# Side-chain substitutions in an antibody Fv against a DUF2190 family protein

The target was a DUF2190 family protein: MATAKYIQRGETIDYTPQNDTGYLEVVPLASCIGVATEAIEKGKTGAVSLVGVYELPAATGLAIDVGDAVYWSKSDSCINKTAASNTPAGIAVAAKAEAGTTVLVKIG

The starting Fv, numbered sequentially along each chain, was: VH: QVQLVQSGAEVKKPGSSVKVSCKASGYTFTSYPMHWVRQAPGQGLEWIGVIVPYDDYIAYNQKFKGRATITADKSTSTAYMELSSLRSEDTAVYYCARLSYNSDDGYRAMDVWGQGTLVTVSS VL: QIQLTQSPSSLSASVGDRVTITCSASSSINSIYWYQQKPGKAPKAWIYKTSILESGVPSRFSGSGSGTDYTLTISSLQPEDFATYYCQQLRHLIATFGGGTKVEIK

Computed backbone of the complex, before any changes:
């Protein structure tokens, strides 16, 4: 009885933020992150990508290996490796040295 | 023994530039962010910018965009902050400060500060 | 662009008083840092991540808050606590300081 209806490929979604959201800003969702592909005014609908490899801010003092599960910290506005209280972001696709400031993350 | 030792006080004329140095010792210079903060007489703390010497990440307070230049010399473990087009309101004590971290807590605070460098801008 | 507003800008209190300093952010942030500064000295790190005391900070100090509103509390003010206190937010590596709260002897 229950059936599915195809809508789209699902690489991007329409999203209505509660705060102004800048181009390429990380958008934390319930169980994943997206990246805004355009600036989106508070209360307006715009495009958020759920796929791709992005260079994201990452915690200094933390080494990350290729394949590590990584998380977005709202409190620090960066990627870390701690699941608790953070949003799943995806996996690291390149190593990050402990002192480095960014990490390459495959979201989606 | 973690120390940040800054260059000495300077008296400058309006329109000139100043370059303050901050020599780090007792830790791995490239592994920690270095912040610059100033304090005008009787006023609060004002963030200028940051450098991470490991990968030369640099960011500035927008107020100082175009006037401040932050650099580091890894071979001497020394950070520099240059402020150009000086005005009387740039009279302040300029601090360098290391941002500490640990893997359990992420960032901590600016835990080690230099002694400060008084820059006086007067005609 | 986050702005931090501290209240009050100054206060007078007696030894033994309970003192509360507030720090309000212009939009929601996740944590706050606190610094103590005495005249002629560089600031000292005091509280990080809203509520964690730096080493050597007396247990009469505490921090709390979430969203836009954060506090530093001194449960029983001591003579050595007369200083200026600054809040600071850190978003990745971008910092903003509050205007400071001077705590003076009454």
């Amino acid at each position: 009885m229950a059936t599915a209806k195809y809508i789209q490929r699902g690489e991007t979604i329409d999203y209505t933020p509660q705060n102004d959201t800048g181009y390429l800003e990380v958008v934390p969702l319930a169980s994943c992150i997206g990246v805004a592909t355009e600036a989106i005014e508070k209360g307006k609908t715009g495009a958020v990508s759920l796929v791709g490899v992005y260079e994201l801010p990452a915690a200094t003092g933390l080494a990350i290996d290729v394949g590590d599960a990584v998380y977005w910290s709202k409190s620090d506005s960066c990627i870390n490796k701690t699941a608790a209280s953070n949003t799943p972001a995806g996996i690291a696709v390149a190593a990050k040295a402990e002192a480095g400031t960014t990490v390459l993350v495959k979201i989606g | 023994q973690v120390q940040l030792v800054q260059s000495g006080a300077e008296v400058k004329k309006p329109g000139s530039s100043v370059k303050v140095s901050c020599k780090a010792s007792g830790y791995t210079f490239t592994s920690y962010p270095m912040h610059w903060v100033r304090q005008a007489p009787g006023q609060g703390l004002e963030w200028i910018g940051v450098i991470v010497p490991y990968d030369d990440y640099i960011a500035y307070n927008q107020k100082f965009k175009g006037r401040a230049t932050i650099t580091a010399d890894k071979s001497t473990s020394t950070a520099y902050m240059e402020l150009s087009s000086l005005r009387s309101e740039d009279t302040a004590v300029y601090y360098c400060a290391r941002l500490s971290y640990n893997s359990d807590d992420g960032y901590r605070a600016m835990d080690v500060w230099g002694q400060g460098t008084l820059v006086t801008v007067s005609s | 662009q986050i702005q931090l507003t501290q209240s009050p800008s100054s206060l007078s209190a007696s030894v033994g008083d309970r003192v509360t300093i507030t720090c309000s952010a212009s939009s929601s942030i996740n944590s706050i840092y606190w610094y103590q500064q005495k005249p002629g000295k560089a600031p000292k790190a005091w509280i990080y991540k809203t509520s964690i005391l730096e080493s050597g900070v007396p247990s009469r100090f505490s921090g709390s808050g979430s969203g836009t509103d954060y506090t530093l509390t001194i449960s029983s003010l001591q003579p050595e606590d007369f200083a200026t206190y600054y809040c600071q937010q850190l978003r990745h590596l971008i910092a903003t300081f509050g205007g400071g709260t001077k705590v003076e002897i009454k």

Every structure described here, like every gain, loss or tie in binding, was a computational estimate rather than a measurement.

## Trial 1: H:Y101F and L:R91Y

Heavy-chain H:Y101, which rested against target T60, became phenylalanine, and light-chain L:R91, against target S77, became tyrosine (target residues carry no prefix). The variant's predicted affinity came out behind that of the starting design, which remained the template, the best design so far. It could not be placed reliably on the target, so contacts offered no explanation.

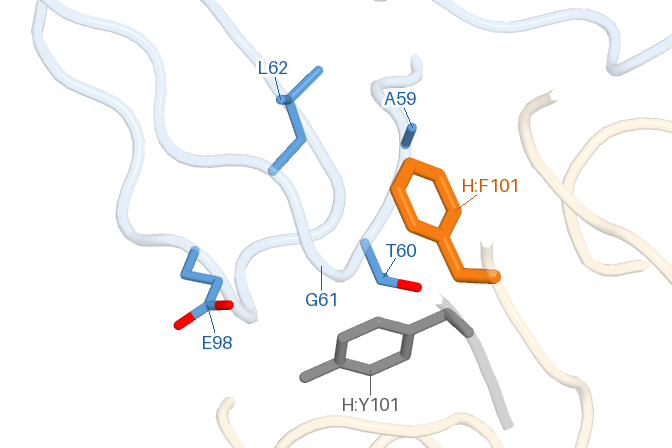
H:Y101F near target A59, T60, G61 and L62, with the old side chain gray, the new one orange and target residues blue. Only one of the repeated predictions is pictured each time, with dashes for its possible hydrogen bonds; the text goes by what most predictions agree on, which may be fewer bonds.

## Trial 2: H:Y101T and L:H92M

H:Y101, beside T60, became threonine, and L:H92 became methionine. The histidine had touched P57, C78 and T101 and hydrogen-bonded to the backbones of A58, D76 and T101. The predicted interaction suffered badly, and no dependable binding geometry emerged. Removing both rings may have cost too much packing, though neither substitution could be singled out.

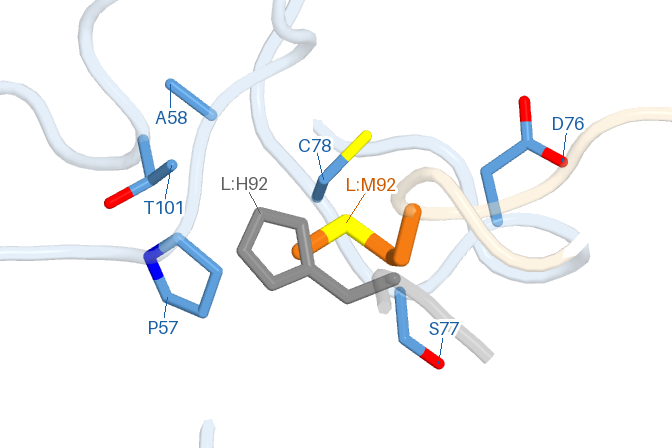
L:H92M among target P57, A58, D76, S77, C78 and T101.

## Trial 3: H:S31N and H:S103E

H:S31, which grazed A99, became asparagine, and H:S103, which had no lasting target contact, became glutamate. Bearing these substitutions, the binder was predicted to bind more strongly, and it became the template.

H:N31 still only grazed A99, while H:E103 just reached L62 and T82. The longer side chain may have extended the interface, but the substitutions were not tested separately.

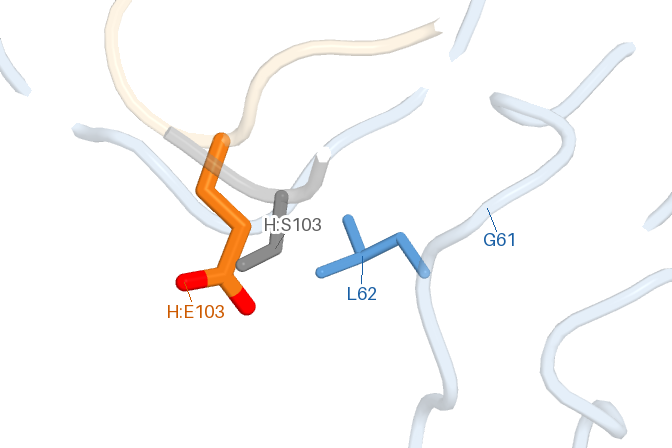
H:S103E near target G61 and L62.

## Trial 4: L:S28G

L:S28, in light contact with N19, became glycine. The modeled complex suggested essentially no change in binding, and the template stayed. Glycine brushed N19 too, so the serine side chain probably contributed little.

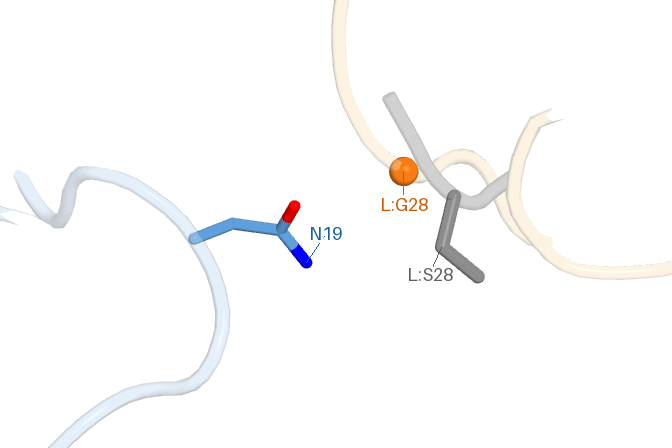
L:S28G beside target N19.

## Trial 5: H:G106D and H:Y107I

In CDR-H3, H:G106, which skimmed D76, became aspartate, and H:Y107 became isoleucine. The tyrosine had hydrogen-bonded to the side chain and backbone of T60, lain against D76 and bonded to it through its own backbone. Set against the template, the computed affinity fell behind.

H:D106 found no steady partner, H:I107 only brushed T60, and the binder shifted, with L:N30 trading K74 for D76. Isoleucine cannot replace tyrosine's side-chain hydrogen bonds, and aspartate may have been repelled by D76. Either could have contributed.

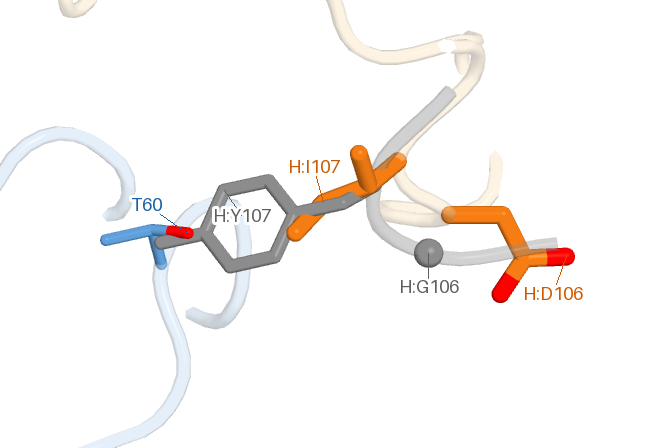
H:Y107I and H:G106D near target T60, with the old binder laid onto the new pose.

## Trial 6: H:P33Y

H:P33, a CDR-H1 residue seated against T60, became tyrosine. The modeled interaction suffered severely, leaving no trustworthy pose. The large ring may not have fitted where compact proline had sat, or the loop may have depended on proline's rigidity.

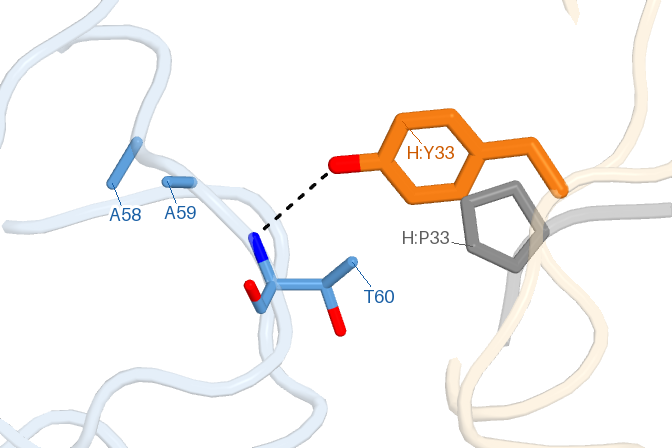
H:P33Y near target A58, A59 and T60.

## Trial 7: H:Y101S and H:G106H

H:Y101, which in this template lay along A59, T60, G61 and L62, became serine, and H:G106, at the edge of D76, became histidine. With these substitutions, the binder was expected to bind less strongly.

Serine kept just a faint contact with G61, while histidine took over A59 and L62. L:R91 gained contacts with S75 and D76, but H:Y107 lost hydrogen bonds to T60 and D76, and L:N30 lost its bond to K74. The new packing apparently did not make up for what had gone.

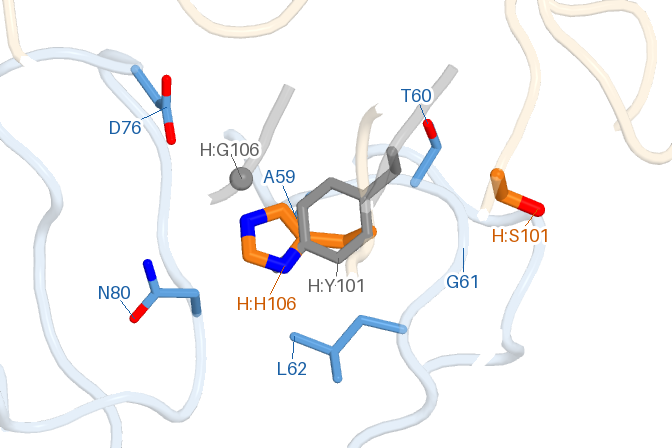
H:Y101S and H:G106H with target A59 through L62, D76 and N80.

## Trial 8: H:Y54D and L:R91F

H:Y54, which covered A97, A99 and G100, became aspartate, and L:R91, only lightly touching D76 and S77, became phenylalanine. Modeling suggested that the pair loosened binding greatly, and it gave no reliable structure. A short, charged side chain seemed a poor match for an alanine and glycine surface, although L:R91F may also have hurt.

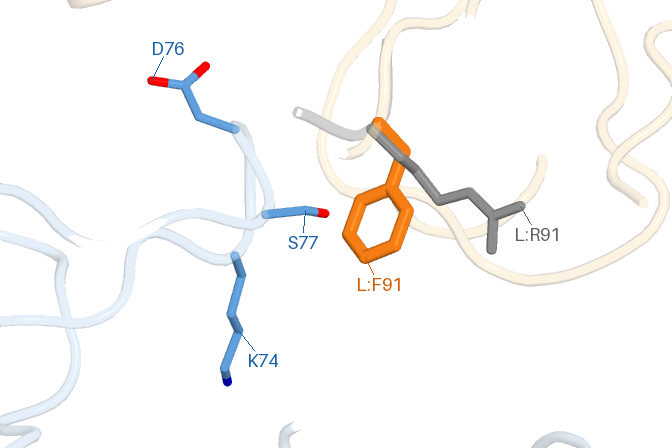
L:R91F near target K74, D76 and S77, with the variant laid onto the earlier design's pose.

## Trial 9: H:Y57H and L:S28T

H:Y57, which leaned on target T101, became histidine, and L:S28, grazing N19, became threonine. The predicted affinity came out about even, so neither was kept.

Both new residues preserved the old contacts. Elsewhere, H:D55 lost its packing on T101 and its bond to that residue's backbone, while L:L93 settled against T60. These changes may have offset each other.

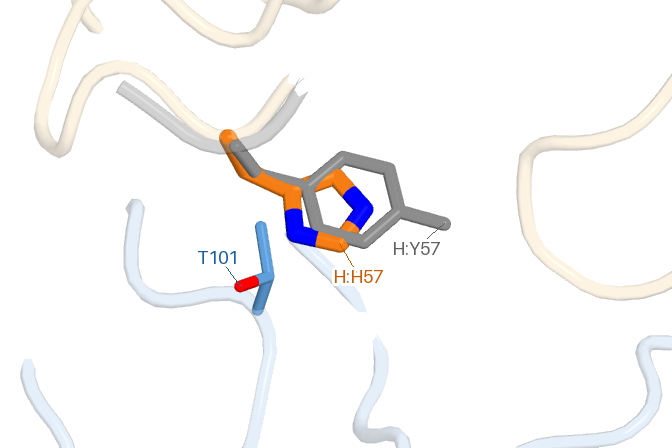
H:Y57H beside target T101.

## Trial 10: L:H92G

L:H92 became glycine. In the template, it nestled among P57, A58, S77, C78 and T101 and hydrogen-bonded to the backbones of A58 and D76. The computed interaction suffered.

Glycine retained only the main-chain bond with D76, which needs no side chain. The emptied site was the likely cause, and a new bond from the H:E103 backbone to T82 evidently did not compensate.

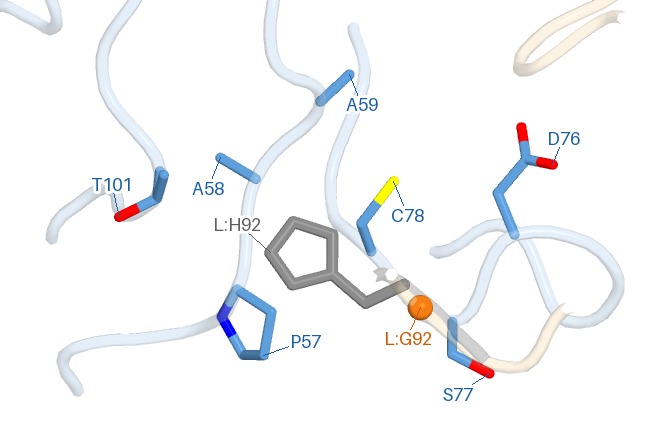
L:H92G among target P57, A58, D76, S77, C78 and T101.

## Trial 11: H:Y54V

H:Y54, spanning A97, A99 and G100, became valine. Bearing this substitution alone, the binder was predicted to bind far less strongly.

Valine reached only A99, and H:Y101 slipped off T60. Hydrophobic character alone seemed insufficient here: small residues leave the target's backbone exposed, and a broad ring can cover it as a short, branched side chain cannot.

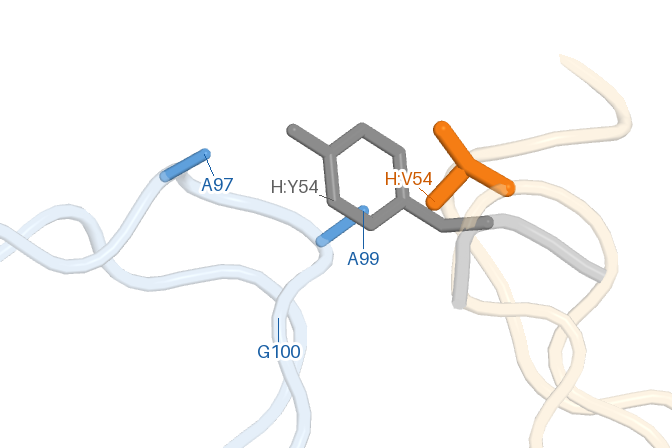
H:Y54V against target A97, A99 and G100.

## Trial 12: L:S27E

L:S27, which brushed N19, became glutamate. The modeled complex suggested that binding stayed about the same, and the template was retained. Glutamate made no persistent target contact, consistent with a tolerant position on the rim. The H:E103 backbone bond to T82 appeared again, without evident benefit.

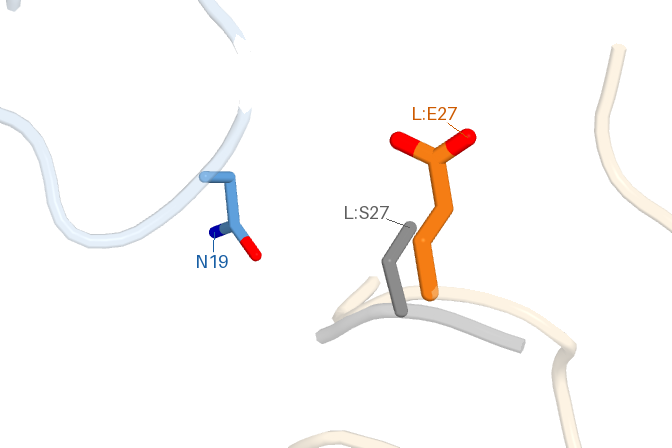
L:S27E near target N19.

## Trial 13: L:L93E

L:L93, in marginal contact with T60 and T101, became glutamate. The variant's predicted affinity came out far behind the template's, and its placement was uncertain. Leucine's slight contacts did not explain so large a loss. One possibility was the cost of partly burying a charge near the middle of the interface.

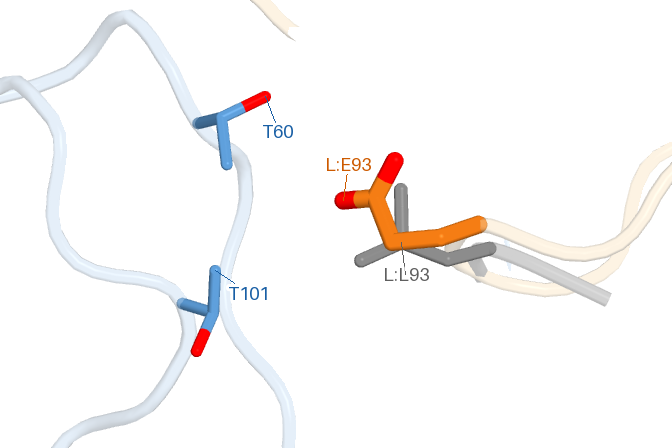
L:L93E near target T60 and T101.

## Trial 14: L:H92W

L:H92, surrounded by P57, A58, S77, C78 and T101, became tryptophan. The predicted interaction was essentially unaffected, and the template kept its histidine.

Tryptophan held the D76 main-chain bond and most of the packing, but gave up the S77 contact and the A58 hydrogen bond, while H:Y101 lost T60 and G61. The larger ring may have filled the site at some cost to its surroundings.

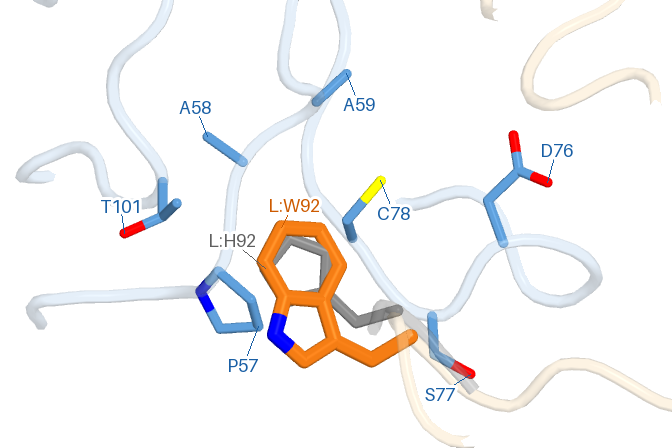
L:H92W among target P57, A58, D76, S77, C78 and T101.

## Trial 15: L:N30Y and L:R91S

L:N30, which touched K74 and S75 and hydrogen-bonded to the K74 backbone, became tyrosine. L:R91, grazing D76 and S77, became serine. Carrying both, the binder was predicted to bind more strongly and became the template.

L:Y30 lay against K74 and S75 without the hydrogen bond, and L:S91 kept the same faint contacts. H:E103 gained its backbone bond to T82, while packing was lost between H:D55 and T101 and between H:Y101 and T60. A ring along lysine's hydrocarbon stem may have helped, as may shedding an underused arginine, but their effects could not be separated.

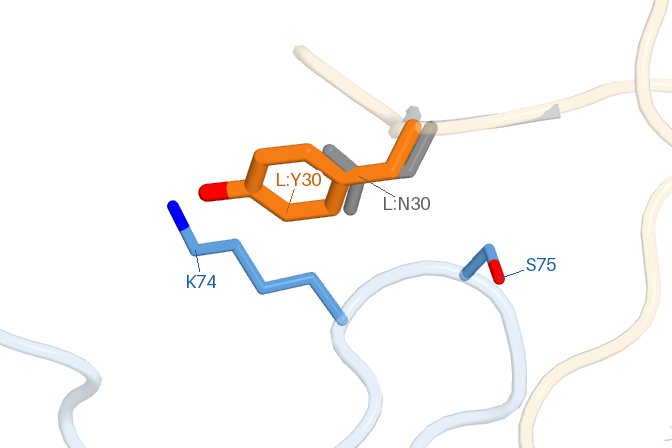
L:N30Y beside target K74 and S75.

## Trial 16: L:H92F

L:H92, still enclosed by P57, A58, S77, C78 and T101, became phenylalanine. The modeled complex suggested that this tightened binding over the new template, and the substitution was kept.

Phenylalanine preserved all that packing and the D76 main-chain bond, giving up the A58 hydrogen bond, and H:D55 regained its packing on T101. The site seemed to prefer a medium-sized nonpolar ring, which is easier to bury than histidine and less bulky than tryptophan.

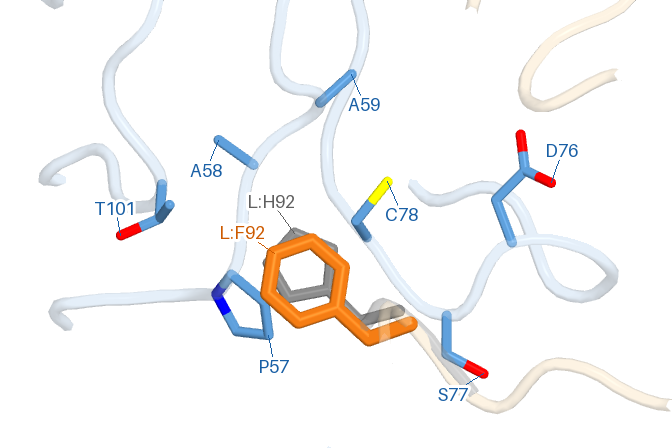
L:H92F among target P57, A58, D76, S77, C78 and T101.

## The final design: H:S31N, H:S103E, L:N30Y, L:R91S and L:H92F

The best design overall, predicted to bind far better than the start, was: VH: QVQLVQSGAEVKKPGSSVKVSCKASGYTFTNYPMHWVRQAPGQGLEWIGVIVPYDDYIAYNQKFKGRATITADKSTSTAYMELSSLRSEDTAVYYCARLSYNEDDGYRAMDVWGQGTLVTVSS VL: QIQLTQSPSSLSASVGDRVTITCSASSSIYSIYWYQQKPGKAPKAWIYKTSILESGVPSRFSGSGSGTDYTLTISSLQPEDFATYYCQQLSFLIATFGGGTKVEIK

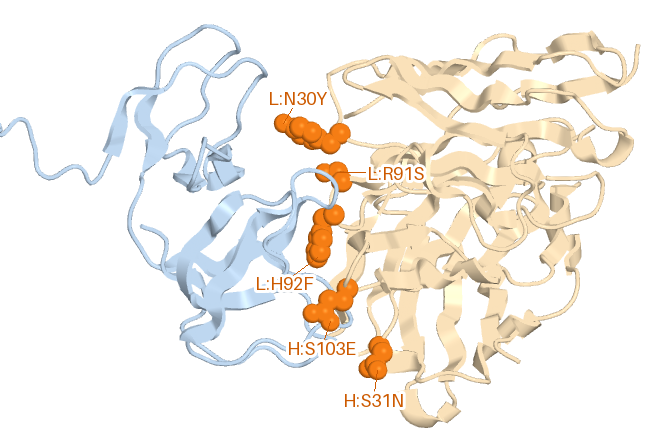
The final complex, with the target pale blue, the binder pale orange and side chains that differ from the start as orange spheres.

## What the predictions favored

The predictions favored aromatic rings against the target's small residues. The clearest cases were tyrosine at H:54, across A97, A99 and G100, and phenylalanine at L:92, among P57, A58, S77, C78 and T101. H:Y101 along A59 and G61, and H:Y107 bonding to T60 and D76, also appeared worth keeping, though each was only replaced alongside another residue.

Polar contacts completed the modeled interface: H:D55 hydrogen-bonded to T101, and L:K49 formed a salt bridge with D76, though neither was varied. H:E103 near L62 and T82, and L:Y30 on K74 and S75, each arrived as part of a favorable pair.

The predictions argued against shrinking H:54 or stripping L:92 of its side chain, putting a bulky ring in place of H:P33, or placing a negative charge at L:93. The rim positions L:27 and L:28, near N19, tolerated the substitutions tried but offered no predicted gain.